# A nanobody and its variants against a death-on-curing family protein

The starting design is a 121-residue nanobody that sits against a largely helical surface of a death-on-curing family protein from Campylobacterales, using CDR2, CDR3 and part of its framework. All structures and binding outcomes here are computed, not measured.

Target sequence: MKYIELSEAIAIHEKIIEKTGGLSGYNETQIGYLASALEHIKNDDYYPTITDKITHLIFSCVKFHPFADGNKRTSIFLGMHFLDLDGKYNDKFAEVMEDIVVGVADDSITKDDLNQILQNFIDKNISNK

Starting design: EVQLVESGGGLVQPGRSLTLSCAASGFPVSEYGMTWYRQAPGKQRELVAFIFLSSIFYADSVKGRFTISRDNAKNSIYLQMNSLRPEDTALYYCAAQEVPPGSDDPGNIYWGQGTQVTVSS

Predicted structure:
Amino acid sequence: MKYIELSEAIAIHEKIIEKTGGLSGYNETQIGYLASALEHIKNDDYYPTITDKITHLIFSCVKFHPFADGNKRTSIFLGMHFLDLDGKYNDKFAEVMEDIVVGVADDSITKDDLNQILQNFIDKNISNK
Amino acid sequence: EVQLVESGGGLVQPGRSLTLSCAASGFPVSEYGMTWYRQAPGKQRELVAFIFLSSIFYADSVKGRFTISRDNAKNSIYLQMNSLRPEDTALYYCAAQEVPPGSDDPGNIYWGQGTQVTVSS
Repeated sequence: MKYIELSEAIAIHEKIIEKTGGLSGYNETQIGYLASALEHIKNDDYYPTITDKITHLIFSCVKFHPFADGNKRTSIFLGMHFLDLDGKYNDKFAEVMEDIVVGVADDSITKDDLNQILQNFIDKNISNK
Repeated sequence: EVQLVESGGGLVQPGRSLTLSCAASGFPVSEYGMTWYRQAPGKQRELVAFIFLSSIFYADSVKGRFTISRDNAKNSIYLQMNSLRPEDTALYYCAAQEVPPGSDDPGNIYWGQGTQVTVSS
């Protein structure tokens, strides 16, 4: 399985800010939480499935605010990129996830809820290919 | 008790090299995200280099000149600073981030006291 490195995640964020506006850059102390999430999802003992891995990645980017702006939008693009690296990308992902990451940010969607939503999406949309 | 002690700072001429050390106690450096930060007077603290497990990251301003490394036997991390410039002048801090696998919550951040690096002719 191919994984996203921290430098790639930062590059993805830079492209998003360049396109949409907002404050560029990352939070100097909280970027380490994203870096740790990117390493931890490589451990199959804690994150055995692609759904578990992408859940933790998106949740961490939304909740830990590693970037100055665009954390929700960046989390979606990181998820898209991770699915694409595994050959499981679906072009409906961004549309489905826009309201979901808002719910993660305001605590109306728990990490367990996010995991189930992502599992359902992957099962229904990836298997139809 | 978690402690981080930086050393190796000093006054050096531009173009020279310097090695900073950060000795850790109370935890194994192999299990924590370890970061070098720097802060010049009147400036925001900036991340210089990060190491955790297999991942290493450098700020663009130091890429190719600085190298972070870890020595588990001495429970220490190092920052090799080559081709030093006046703009590298800062107080350099070591920090440790506890990020347990499987946790939804951020862990504690522990800070060293800092070691001064001054690059001047």

Numbering runs sequentially along each chain, without an antibody scheme. In CDR2, F50 rests on target A35, F52 covers target S36, E39 and H40, and F57 meets target L6, I10 and Y26. Binder S54 and S55 hydrogen-bond to target E39. CDR3 reaches across target Y33, H40, Y46, Y47 and F64, and its D104 forms a salt bridge with target K111. The framework leans on target E28 and T29.

Each trial mutates the working design, meaning the best one so far.

## Trial 1: F to S at position 50

With F to S at position 50, binding is expected to fall far below that of the starting design. The phenylalanine lies against target A35, whereas the serine variant cannot be placed reliably. A small polar group probably leaves this nonpolar spot uncovered, and F50 stays.

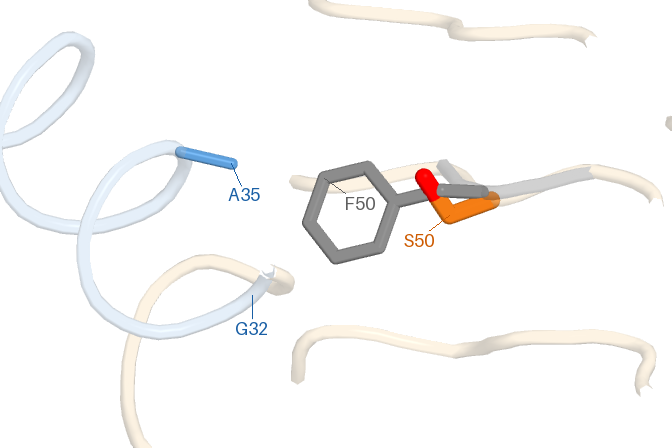
F to S at position 50, overlaid on the earlier pose, with the old side chain gray, the new one orange and target G32 and A35 blue. Here and below, any dashes link polar atoms that lie close in one sampled model; the text goes by what most predictions agree on, which may be fewer bonds.

## Trial 2: F to N at position 50

Predicted affinity after F to N at position 50 stands far below that of the working design. Again no dependable pose emerges. Asparagine is larger than serine but still polar, suggesting that the helix around target A35 needs a broad hydrophobic partner.

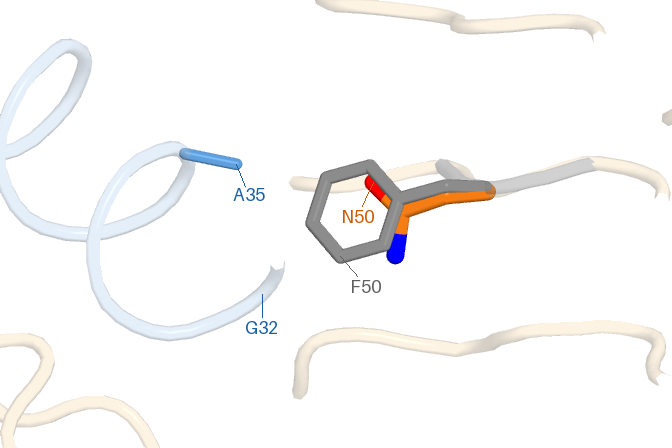
F to N at position 50, overlaid on the earlier pose beside target G32 and A35.

## Trial 3: S to V at position 103

Compared with the working design, the binder carrying S to V at position 103 shows a predicted loss of affinity. The serine only grazes target Y47 and H56, and the variant's placement is uncertain, so contacts explain little. A branched side chain may suit this loop poorly.

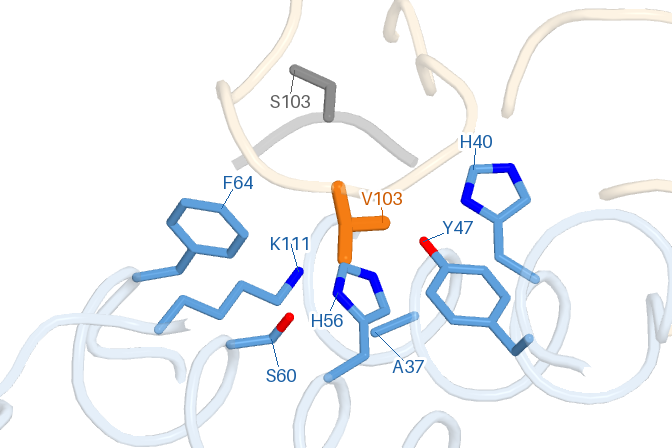
S to V at position 103, overlaid on the earlier pose among target residues including Y47, H56 and F64.

## Trial 4: P to H at position 101

P to H at position 101 renders the binder much less potent in predicted binding. Proline nestles against target H40 and Y46, while histidine yields no trustworthy complex. The loop may need proline's compact shape, its rigidity or both. The starting design remains the working design.

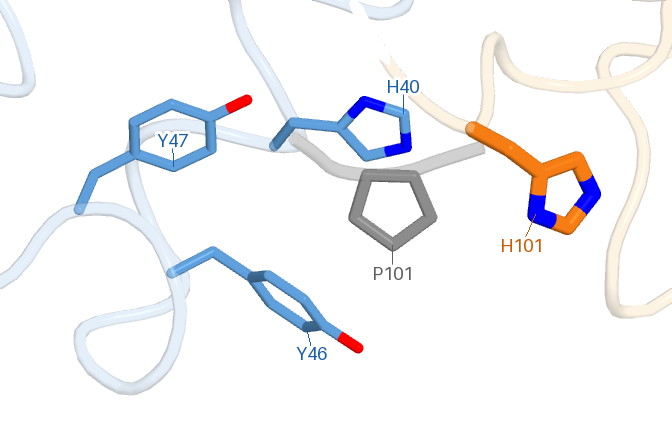
P to H at position 101, overlaid on the earlier pose with target H40, Y46 and Y47.

## Trial 5: F to L at position 57

With F to L at position 57, binding is expected to increase. Leucine keeps target L6 and Y26 and trades I10 for I31, while binder S55 gains a backbone hydrogen bond to target E39. The smaller aliphatic side chain may fit this hydrophobic patch better, letting CDR2 settle. L57 joins the working design.

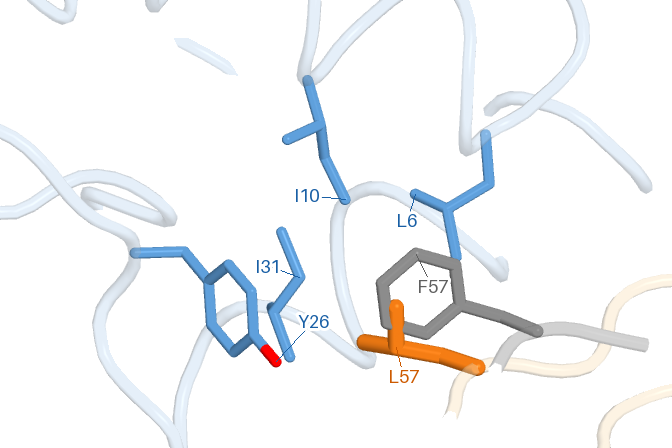
F to L at position 57, with target L6, I10, Y26 and I31.

## Trial 6: L to G at position 53

Computed affinity after L to G at position 53 stands about level with that of the working design. Leucine rests on target E39, which glycine hardly reaches, and binder S55 also loses its packing and hydrogen bonds there. The contacts do not explain why this costs so little. L53 is retained.

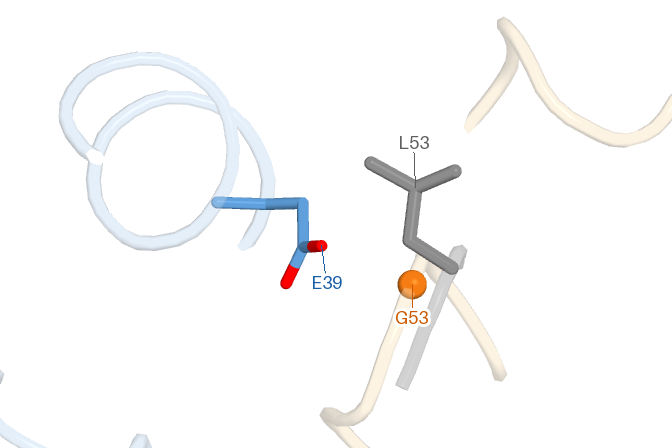
L to G at position 53, beside target E39.

## Trial 7: G to F at position 102

Against the working design, the binder carrying G to F at position 102 shows a large gain in predicted affinity. Glycine offers a backbone hydrogen bond to target Y47; phenylalanine instead lies against both Y46 and Y47. Binder P101 picks up a backbone bond to Y47 and binder I109 meets target T29, although binder V99 lets go of target H40. Burying aromatic surface against the tyrosines plausibly drives the gain, and F102 is carried forward.

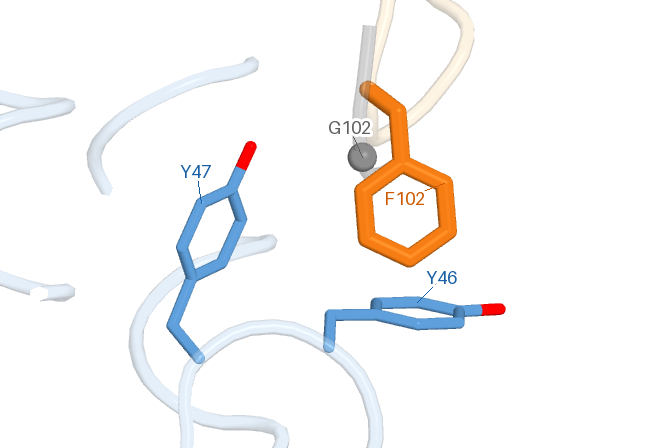
G to F at position 102, with target Y46 and Y47.

## Trial 8: L to F at position 57

L to F at position 57 makes modelled binding much weaker. In the working design, leucine now touches target L6, I10, Y26 and I31, and the restored ring misses I31. Binder S54 gains a backbone bond to target E39 but loses its hydrogen bond to target K42. Binder S55 leaves target L6, and binder Q97 loses its bond to target Y33. The ring seems to disturb the wider interface, so L57 stays.

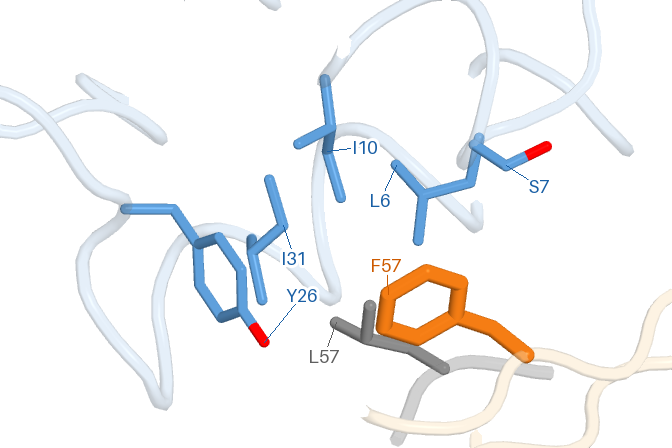
L to F at position 57, with target L6, S7, I10, Y26 and I31.

## Trial 9: Q to I at position 97

With Q to I at position 97, binding is expected to decrease. Glutamine lies against target Y33 and hydrogen-bonds both to it and to the backbone of target T29. Isoleucine preserves only the packing, which points to the amide as the useful part. Q97 is kept.

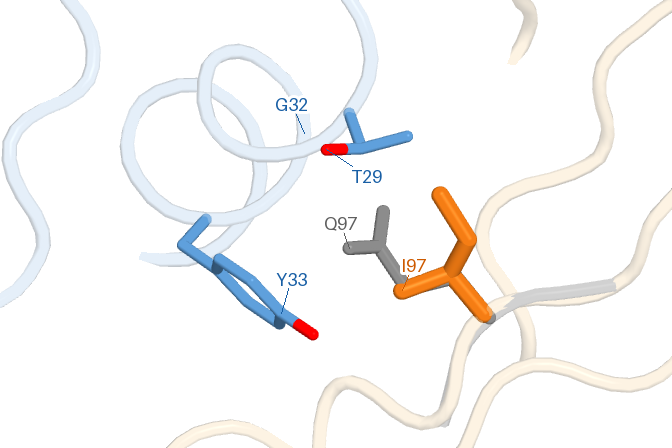
Q to I at position 97, with target T29, G32 and Y33.

## Trial 10: L to N at position 53

Predicted affinity after L to N at position 53 falls below that of the working design. Both side chains contact target E39, and binder V99 even regains a backbone bond to target H40, so the contacts offer no clear cause. Since glycine is tolerated, the cost may lie in partly burying an unpaired amide. Leucine stays.

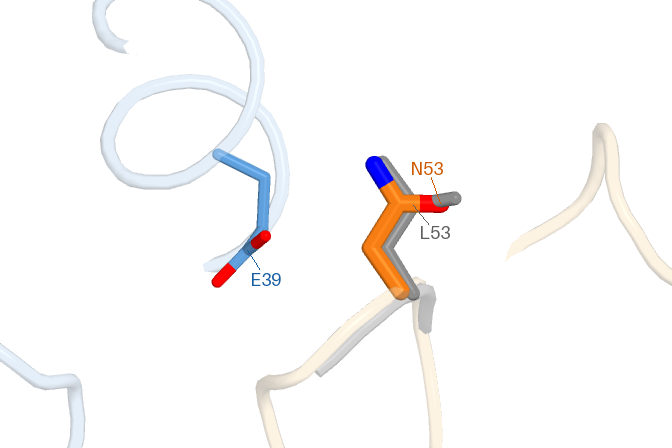
L to N at position 53, beside target E39.

## Trial 11: V to L at position 99

Relative to the working design, the binder carrying V to L at position 99 shows a gain in computed affinity. Valine touches only target S36, whereas leucine also reaches G32 and Y33. Its extra length probably fills the space that the target's glycine leaves on the helix surface. L99 enters the working design.

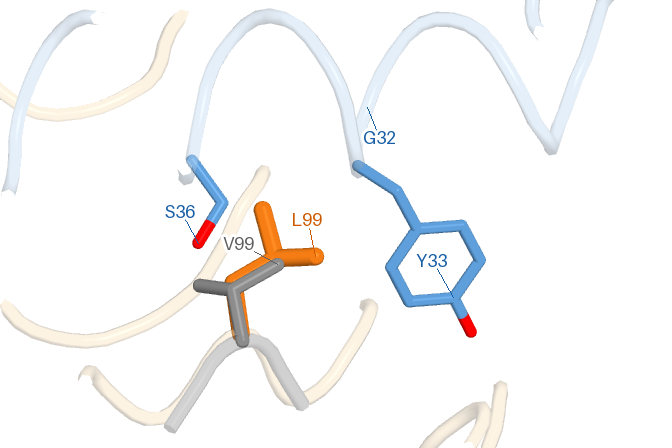
V to L at position 99, with target G32, Y33 and S36.

## Trial 12: P to V at position 106

P to V at position 106 leaves predicted binding about as strong as before. Both residues sit against target Y33 and F64, so a compact nonpolar side chain appears sufficient, with or without proline's ring. The working design keeps P106.

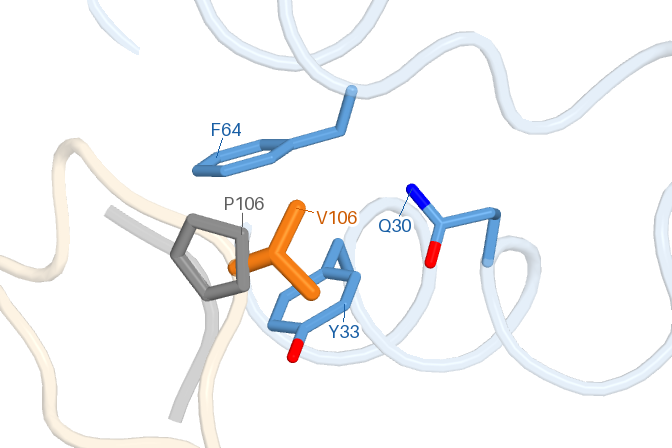
P to V at position 106, with target Q30, Y33 and F64.

## Trial 13: F to G at position 52

With F to G at position 52, binding is expected to drop sharply. The ring spans target S36, E39 and H40, and without it the binder finds no convincing placement. Glycine likely both empties a central part of the interface and loosens CDR2. F52 remains.

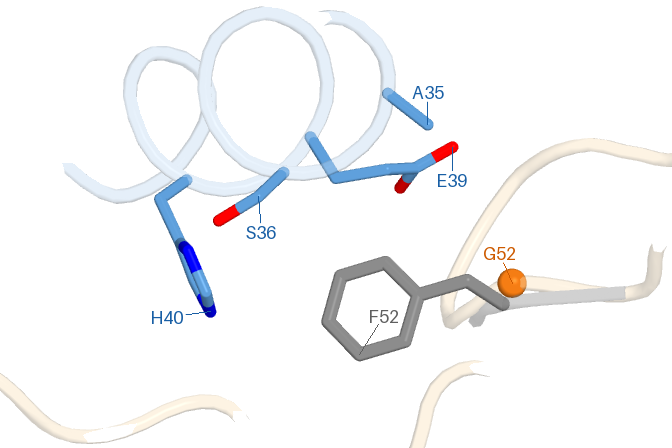
F to G at position 52, overlaid on the earlier pose with target A35, S36, E39 and H40.

## Trial 14: I to L at position 109

Modelled affinity after I to L at position 109 roughly matches that of the working design. Either isomer rests on target T29, and the loss of packing between binder D104 and target F59 carries no evident penalty. I109 is retained.

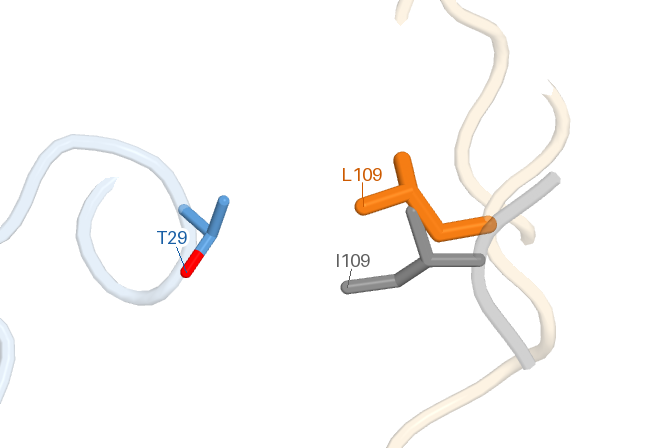
I to L at position 109, beside target T29.

## Trial 15: S to W at position 55

Compared with the working design, the binder carrying S to W at position 55 shows a large predicted loss of affinity. Serine touches target L6 and holds target E39 through side-chain and backbone hydrogen bonds. Tryptophan abandons E39, lying against target E5, L6 and A35 and bonding to the A35 backbone. Binder F50 and F52 lose contact with target L6 and E39 respectively, and binder G107 loses its backbone bond to target Y33. Because S55's bonds vanish harmlessly in trial 6, disruption by the bulky ring is the likelier cause. S55 stays.

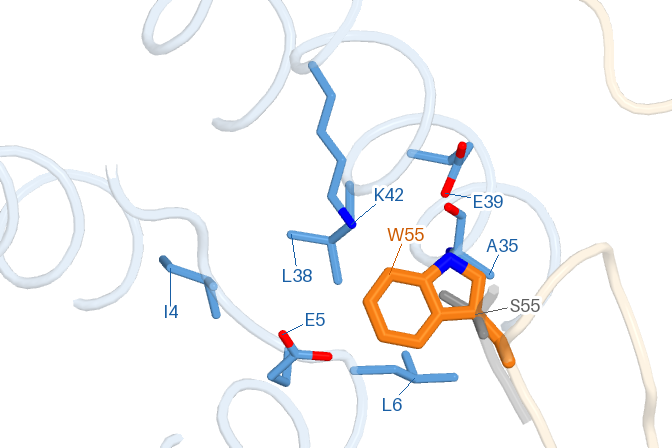
S to W at position 55, among target residues including E5, L6, A35 and E39.

## The design with L57, L99 and F102

The best design of the series combines F to L at position 57, V to L at position 99 and G to F at position 102. It is predicted to bind far better than the start, with a confidently modelled interface.

Final design: EVQLVESGGGLVQPGRSLTLSCAASGFPVSEYGMTWYRQAPGKQRELVAFIFLSSILYADSVKGRFTISRDNAKNSIYLQMNSLRPEDTALYYCAAQELPPFSDDPGNIYWGQGTQVTVSS

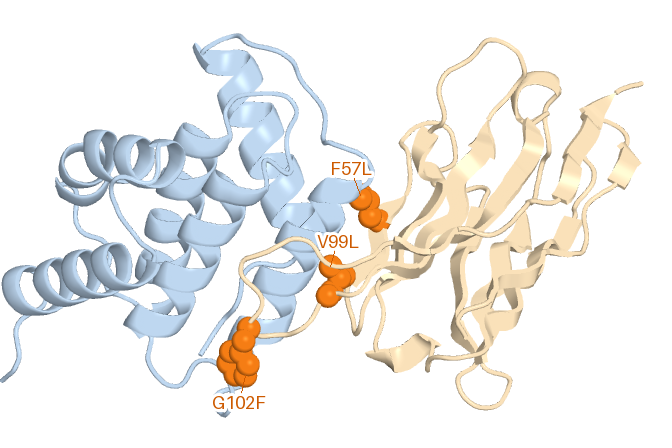
The whole final complex, with the target pale blue, the binder pale orange and the side chains that differ from the start as orange spheres.

## What this target wants from a binder

In CDR2, the predictions favor phenylalanines at 50 and 52 along the target helix from G32 to H40. They prefer leucine at 57 against target L6, I10, Y26 and I31, and a small residue such as serine at 55 beside target E39.

In CDR3, they favor a hydrogen-bonding glutamine at 97 and leucine at 99 near target Y33, with proline at 101 and an aromatic ring at 102 against target Y46 and Y47. The salt bridge from binder D104 to target K111 persists, though no trial tests it. Binder positions 106 and 109 accept the similar nonpolar residues tried, and 53 tolerates glycine.

The predictions argue against stripping the rings from binder positions 50 and 52, adding bulky rings at 55, 57 or 101, and removing the amide at 97. Asparagine at 53 and valine at 103 are also disfavored, for reasons the contacts leave open.